An arginine in the target's phosphate-binding loop is the landmark of this site, a positive charge beside a row of strands and their flanking helices. The target is a protein-tyrosine-phosphatase from Pseudomonadota, and the binder is a 63-residue miniprotein. All structures and outcomes here are computed, with each change judged from a predicted interface rather than measured.

Target: MGNICRSPTAQGVFSTLLEQEGLTDLIEVDSAGTHAYHVGEPPDPRAQETASRHGVDLSMQRARRARSEDFMAFDYIVAMDQDNYHHLSAICPEGLEEKIHLLMDYAPEFRTREVPDPYYGGGSGFERVFDMVEAAAAGLLQEIKRKHL

Starting binder: QPLSAAERYRRYLEEHGDGDIFRVRLNEAKLFARFLEEYGNEDGSEEEQYRAFQLYLAERAAR

Predicted structure:
Amino acid sequence: MGNICRSPTAQGVFSTLLEQEGLTDLIEVDSAGTHAYHVGEPPDPRAQETASRHGVDLSMQRARRARSEDFMAFDYIVAMDQDNYHHLSAICPEGLEEKIHLLMDYAPEFRTREVPDPYYGGGSGFERVFDMVEAAAAGLLQEIKRKHL
Amino acid sequence: QPLSAAERYRRYLEEHGDGDIFRVRLNEAKLFARFLEEYGNEDGSEEEQYRAFQLYLAERAAR
Repeated sequence: MGNICRSPTAQGVFSTLLEQEGLTDLIEVDSAGTHAYHVGEPPDPRAQETASRHGVDLSMQRARRARSEDFMAFDYIVAMDQDNYHHLSAICPEGLEEKIHLLMDYAPEFRTREVPDPYYGGGSGFERVFDMVEAAAAGLLQEIKRKHL
Repeated sequence: QPLSAAERYRRYLEEHGDGDIFRVRLNEAKLFARFLEEYGNEDGSEEEQYRAFQLYLAERAAR
């Protein structure tokens, strides 16, 4: 459901990891949706509450639409699910497809390639999303450190 | 003048797609500065130093 549940959680978790490791001067993170409906909105309150229980503050984030310019401006563009991946591939300039990744590929222990969208589910869905995203964001950071640091 | 398949799909996504992404950017200038501080043992041209930096990154990615 756009940039209000899964990707804000991923941004918040990844930012927290960067702060904890003293990497905020070397690595920047941002989130966006590919759909205009939620542009300018803060993250879903349930996502904010869940993240807050884990020490992650999402409250200052605002939804933005993904744009083809992102492929020039960012080094990693990470989809929350395969549908997101497919949409990104469709707008991707030729030759830049290698920048597109699936977040859950960095936490293979969950045996899924997708972060479920908790928007229409109950509160336990947000906890599961947080757990999956936390593990995958940590795995992604380790890979970035291995390749670039 | 018909749109390519890729252009038709892009237009579709702009109008009807949903998405949820997380984006990461590396500060290449600061990474390069750290490389020079740690491994800049020869005062070659900036282009030569930058090529050495790129090789260093490629070697790390292969690990």

At the start, binder Asp20 forms a salt bridge with that arginine, Arg6, and binder residues 21 to 26 form a strand paired with the target's backbone. Each variant changes the binder and is compared with the best design so far, the incumbent.

What happens with G19L, V24I and L57R? The variant ranks higher and becomes the incumbent. In the binder's loop, Leu19 keeps glycine's backbone bond to target Thr34 and adds packing against Thr34, Ala66, His87 and Leu88. On the strand, Ile24 reaches beyond valine's partners, target Phe14 and Tyr76, to Val29, Leu140 and Ile144. In the third helix, Arg57 hydrogen-bonds to target His148, which leucine only grazed. Fuller hydrophobic packing probably helps, though no change is tested alone.

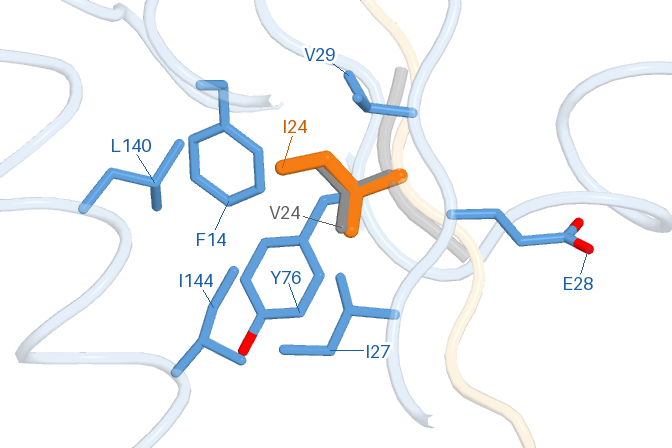
V24I near target Phe14, Tyr76 and Ile144, with the old side chain gray, the new one orange and target residues blue. Dashes in these pictures mark polar contacts in a single prediction; some don't hold up in repeat predictions, and the text doesn't count them.

How does R10W with N27Q fare? It ranks about the same, and neither change is kept. In the first helix, Trp10 lies against target Ala66, Arg67, Ser68 and Ile91, where arginine made little contact. Gln27, just past the strand, adds a hydrogen bond to target Glu28. These additions bring no clear gain.

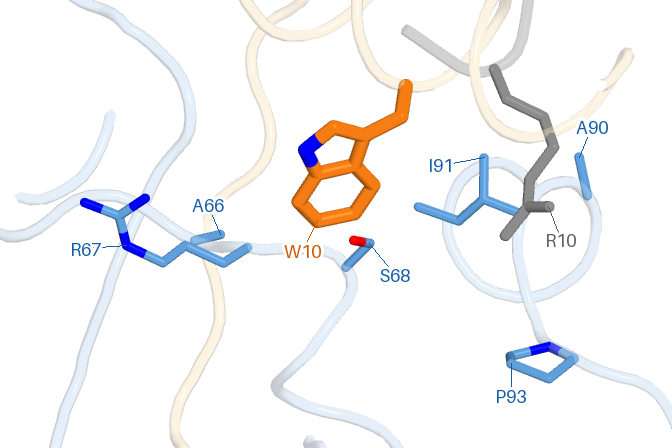
R10W near target Arg67, Ser68 and Ile91.

What do R23L and I24M do on the strand? Predicted affinity is essentially unchanged, so the incumbent stays. Leu23 gives up arginine's salt bridges to target Asp30 and Asp70 but packs against both, as well as Phe74 and Ile77. Met24 trades target Phe14 and Leu140 for Ile27. Backbone pairing survives at both positions, which may explain the tolerance.

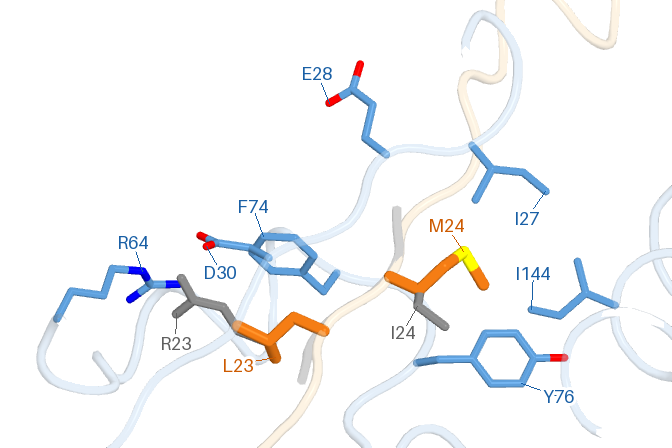
R23L and I24M near target Asp30, Phe74 and Tyr76.

Where does a variant with D18Q, L19S and R23W rank? It ranks lower and is dropped. Gln18 loses a backbone bond to target Asn84 and rests on His35. Ser19 hydrogen-bonds to target Thr34 but leaves Ala66, His87 and Leu88. Trp23 packs broadly without the salt bridges, while binder Ile21 loses contacts. Since Leu23 also lacked those bridges, crowding by tryptophan or the altered loop seems a likelier cause.

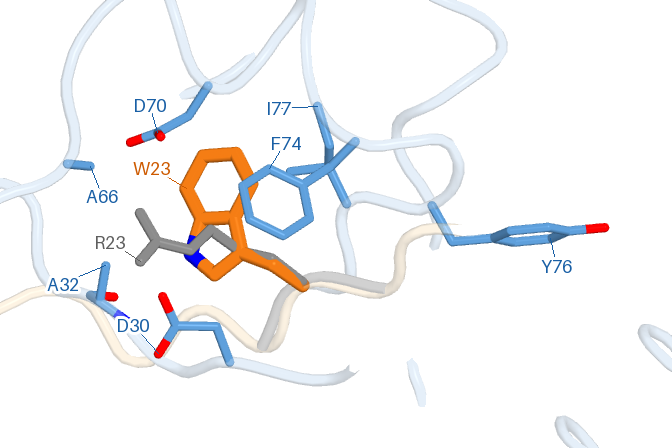
R23W near target Asp30, Asp70 and Phe74.

What follows from I21P and F22K? The result is a poorer predicted binder, and it is set aside. Proline has no backbone NH, and the strand's bond to target Ala32 disappears. Lys22 stays near target Ala10, Phe14 and Val29 but loses phenylalanine's packing on Val78, Leu103 and Leu140. Broken pairing and a charge in a hydrophobic pocket are both plausible costs.

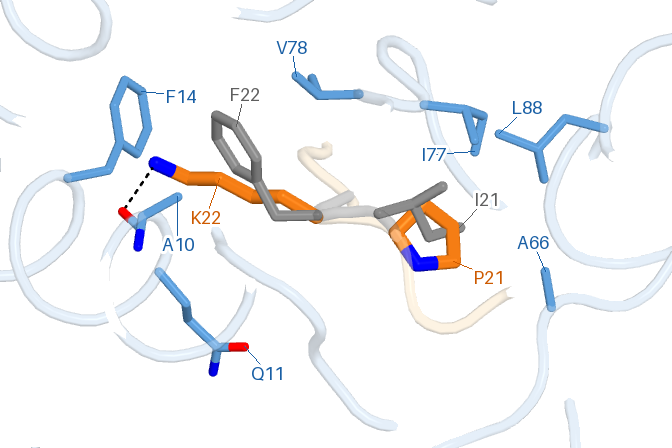
F22K and I21P near target Phe14, Val78 and Leu88.

How do the helix changes R10M and K30L compare? The calculation has no real preference, and the incumbent remains. Met10 packs on target Arg67 and Ile91, and Leu30 adds target Leu26 to lysine's contact with Asp25. Losses elsewhere, including contacts with target Leu149, may offset this.

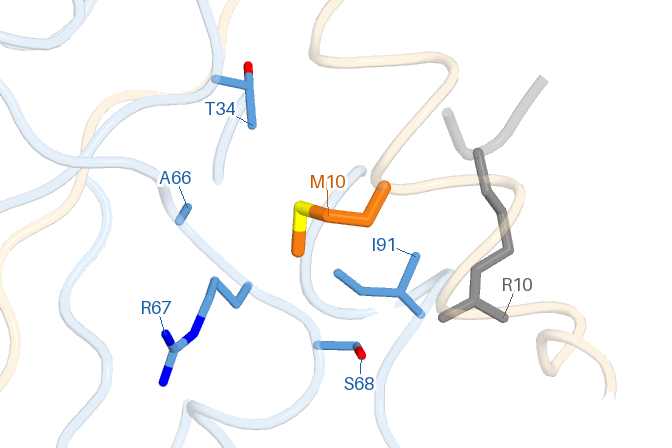
R10M near target Arg67 and Ile91, with the old binder laid onto the new pose.

What is the effect of L19A, K30A and R57M? The variant ranks level with the incumbent and is not kept. Ala19 retains only target Thr34, Ala30 scarcely reaches target Asp25, and Met57 replaces the hydrogen bond to target His148 with packing. Apparently neither Leu19 nor Arg57 is essential.

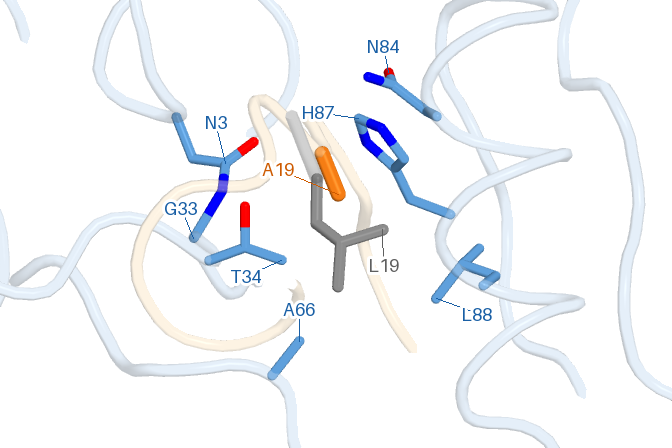
L19A near target Thr34, His87 and Leu88.

What about D20Y, I24M and L26W? Predicted affinity decreases sharply, and the variant is discarded. It has no reliable placement, so its contacts cannot be read. Asp20 had bonded to target Arg6 and Ser7, its carboxylate probably standing in for phosphate, and binder Leu26 had fitted against target Ile27, Asp75 and His148. Met24 was tolerated earlier, so suspicion falls on the two bulky aromatics.

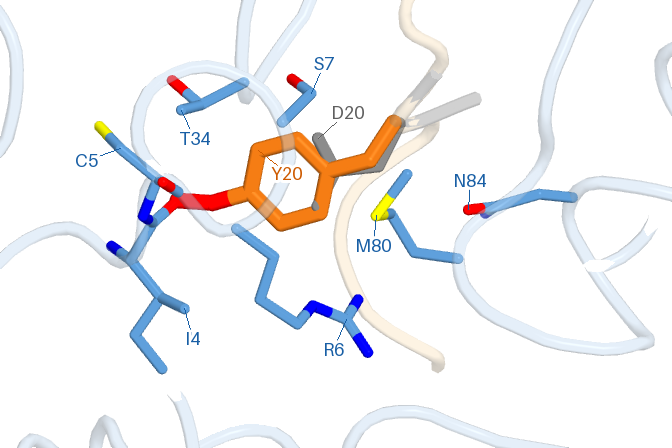
D20Y near target Cys5, Arg6 and Ser7.

How does the calculation treat L19V, F22M and R34F? It finds little difference, and the incumbent holds. Val19 keeps target Thr34 and Leu88 but loses Ala66 and His87. Met22 occupies the pocket of target Ala10, Phe14, Val29 and Val78, without reaching Leu103 or Leu140. In the second helix, Phe34 adds target Leu149 to Leu26. The pocket seems to accept a flexible hydrophobic side chain.

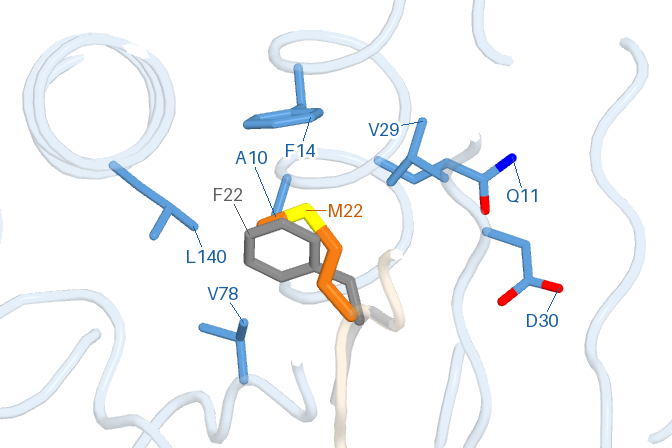
F22M near target Phe14, Val29 and Val78.

What comes of F22R, R23E and N27M? The variant is strongly disfavored by the calculation and is dropped, with no dependable pose to inspect. In the incumbent's arrangement, Arg22 would bring charge into the hydrophobic pocket, and Glu23 would face the like charges of target Asp30 and Asp70. Either could be responsible, and the part played by Met27, replacing an asparagine against target Leu26, is unknown.

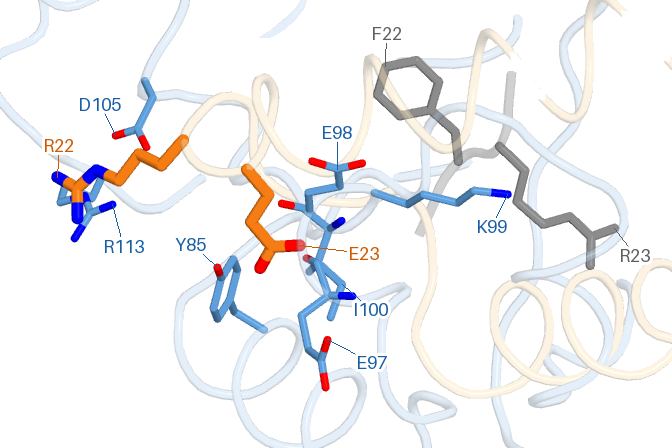
R23E and F22R, with the variant laid onto the earlier design's pose and target Tyr85, Glu97 and Lys99 drawn.

Where do E15R, R25Q and R63S leave the design? Its rank hardly moves, and none is retained. Arg15 loses glutamate's salt bridge to target Arg65. Gln25 loses the bridge to target Glu28 but keeps the backbone pairing and the packing on Phe74. Ser63, at the binder's tail, hydrogen-bonds to target Arg146. Both bridges appear dispensable.

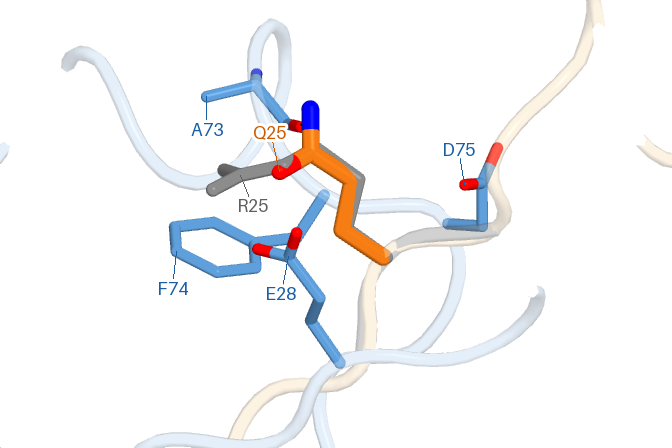
R25Q near target Glu28, Ala73 and Phe74.

How does F22M do alongside E38R? This is a better predicted binder, and both changes enter the incumbent. Met22 again fills less of the pocket than phenylalanine did, while position 38, in the second helix, makes no lasting target contact before or after. The contacts do not explain the gain, and F22M brought none in its earlier combination.

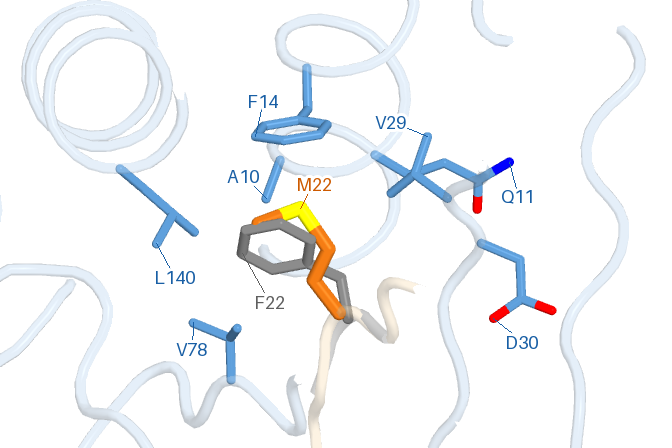
F22M near target Ala10, Phe14 and Val78.

What happens with E14A, D18E and L26P? The variant ranks worse and is rejected. In the first helix, Ala14 loses glutamate's contacts with target Arg67 and Ser68. Glu18 turns toward target His35, giving up Asp83, His87 and the side-chain bond to Asn84. Pro26 still packs but cannot make leucine's backbone bond to target Asp75. Any of these lost hydrogen bonds could matter.

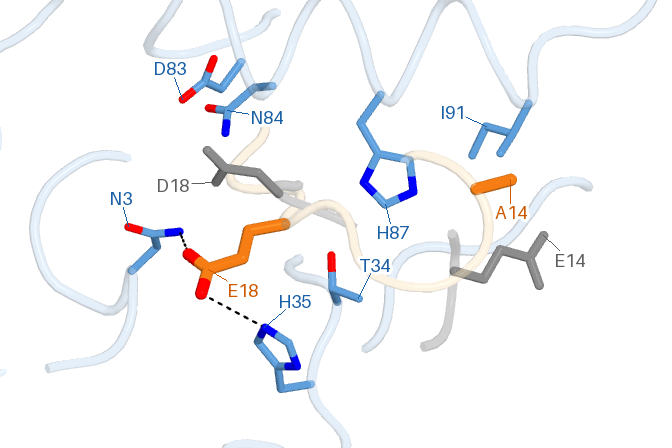
D18E and E14A near target His35, Asn84 and His87.

And with D18I and L26A? Predicted affinity decreases, so the incumbent stands. Ile18 bonds through its backbone to target Thr34 and Asn84 but lacks aspartate's side-chain bond. Ala26 keeps the backbone bond to target Asp75 while losing leucine's packing on Ile27, Asp75 and His148. The strand's end may need a side chain of leucine's size, though the change at 18 could equally be the cost.

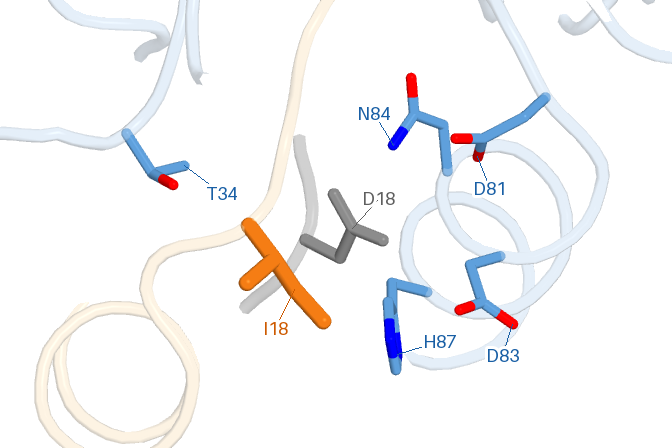
D18I near target Thr34, Asp83 and Asn84.

How do I21Y, R34Y and Y56R fare together? They are favored by the calculation and carried forward. Tyr21 keeps the strand pairing and most of isoleucine's packing, and adds hydrogen bonds to target Asp70 and the backbone of Arg67. A ring tipped with a hydroxyl seems suited to this partly polar patch. Tyr34 covers target Leu26 as well as Leu149, and Arg56 preserves tyrosine's bond to the Leu149 backbone. The credit cannot be divided among them.

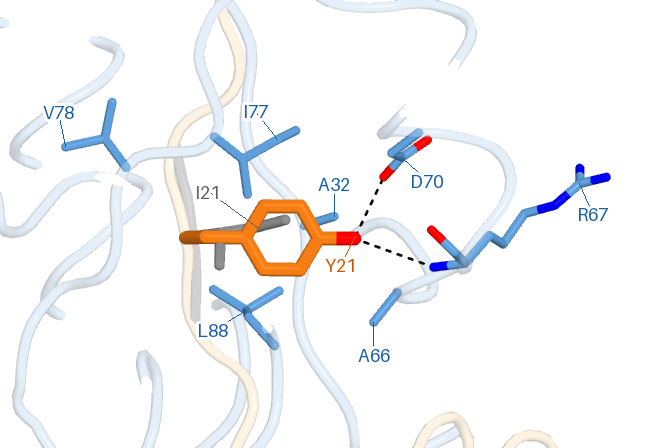
I21Y near target Ala66, Arg67 and Asp70.

What do Y9L and L13V do in the first helix? The variant ranks much as the incumbent does and is not adopted. Neither tyrosine nor leucine at 9 holds a steady target contact, and Val13 merely adds target His87 to leucine's contact with Ile91.

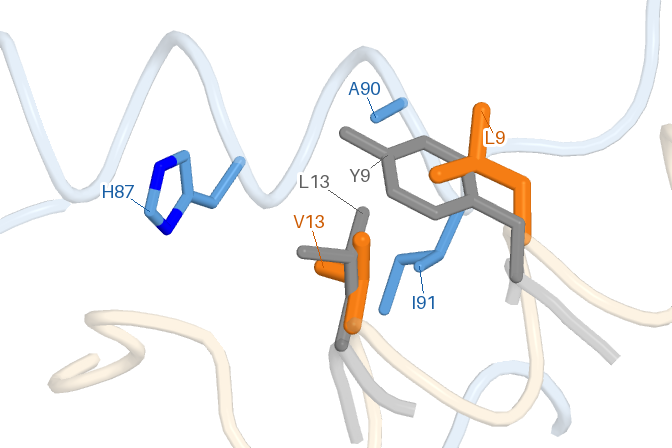
L13V and Y9L near target His87, Ala90 and Ile91.

What about R10I, L13R and E15Q in the same helix? Predicted affinity stays about level, as does the choice of incumbent. Ile10 extends from target Ile91 to Ala66, Arg67 and Ser68. Arg13 leaves Ile91 to hydrogen-bond with target His87, and Gln15 gains a backbone bond to target His35. Binder Glu14 loses its bonds to target Ser68, perhaps cancelling these gains.

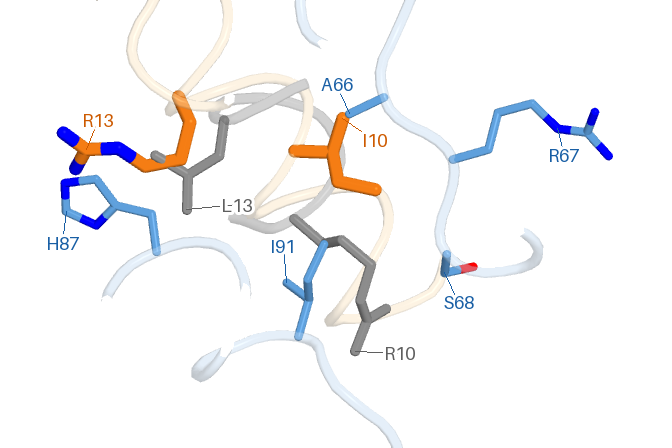
R10I and L13R near target Ser68, His87 and Ile91, with the old binder laid onto the new pose.

How does Y9L do when paired with K30A? The variant ranks better and takes over as incumbent. Leu9 now packs on target Ala66, Arg67, Ser68 and Ile91, where tyrosine had no steady contact, and Ala30 touches target Leu26 in place of lysine's Asp25. The first helix appears to reseat, with binder Arg8 bonding to the backbone of target Ala90 and Ile91. Each change appeared earlier without a gain, so the benefit seems to depend on context.

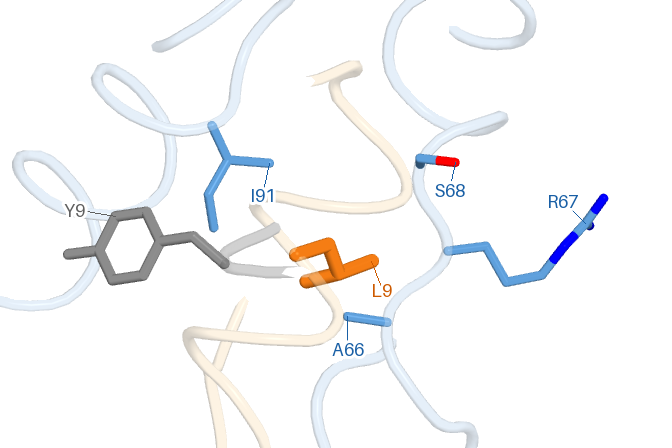
Y9L near target Ala66, Ser68 and Ile91, with the old binder laid onto the new pose.

This variant is the best overall and ranks far higher than the start, with a confidently predicted interface. It carries Y9L, G19L, I21Y, F22M, V24I, K30A, R34Y, E38R, Y56R and L57R.

Final binder: QPLSAAERLRRYLEEHGDLDYMRIRLNEAALFAYFLERYGNEDGSEEEQYRAFQLRRAERAAR

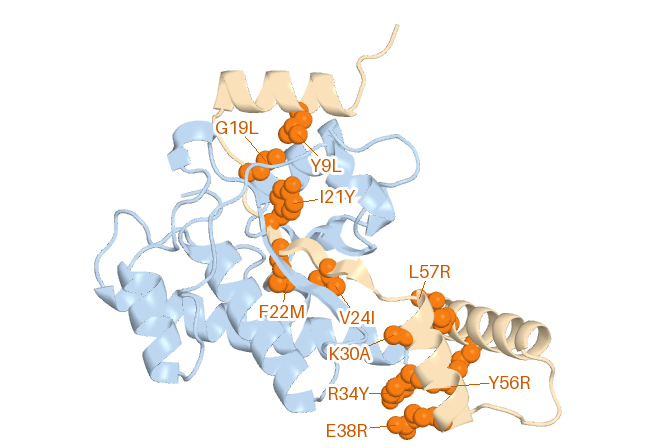
The whole final complex, with the target pale blue, the binder pale orange and side chains that differ from the start as orange spheres.

For this target, the predictions favor a binder strand with intact backbone pairing, preceded by Asp20 against target Arg6 and Ser7. They favor hydrophobic side chains at binder positions 22 and 24, facing target Phe14 and Val29, leucine at 26 beside target His148, and tyrosine at 21 reaching target Asp70. Arginine at 23 complements target Asp30 and Asp70, although leucine is tolerated. Aspartate at 18 is worth keeping, since every variant replacing it ranks lower. The helices are more permissive, with the best design placing Leu9 on target Ile91 and Tyr34 on target Leu26 and Leu149.

The calculations disfavor variants with proline in the strand, a positive charge at 22, glutamate or tryptophan at 23, tyrosine at 20, or a much larger or smaller residue at 26. All of these came with other changes, so each warning remains an inference.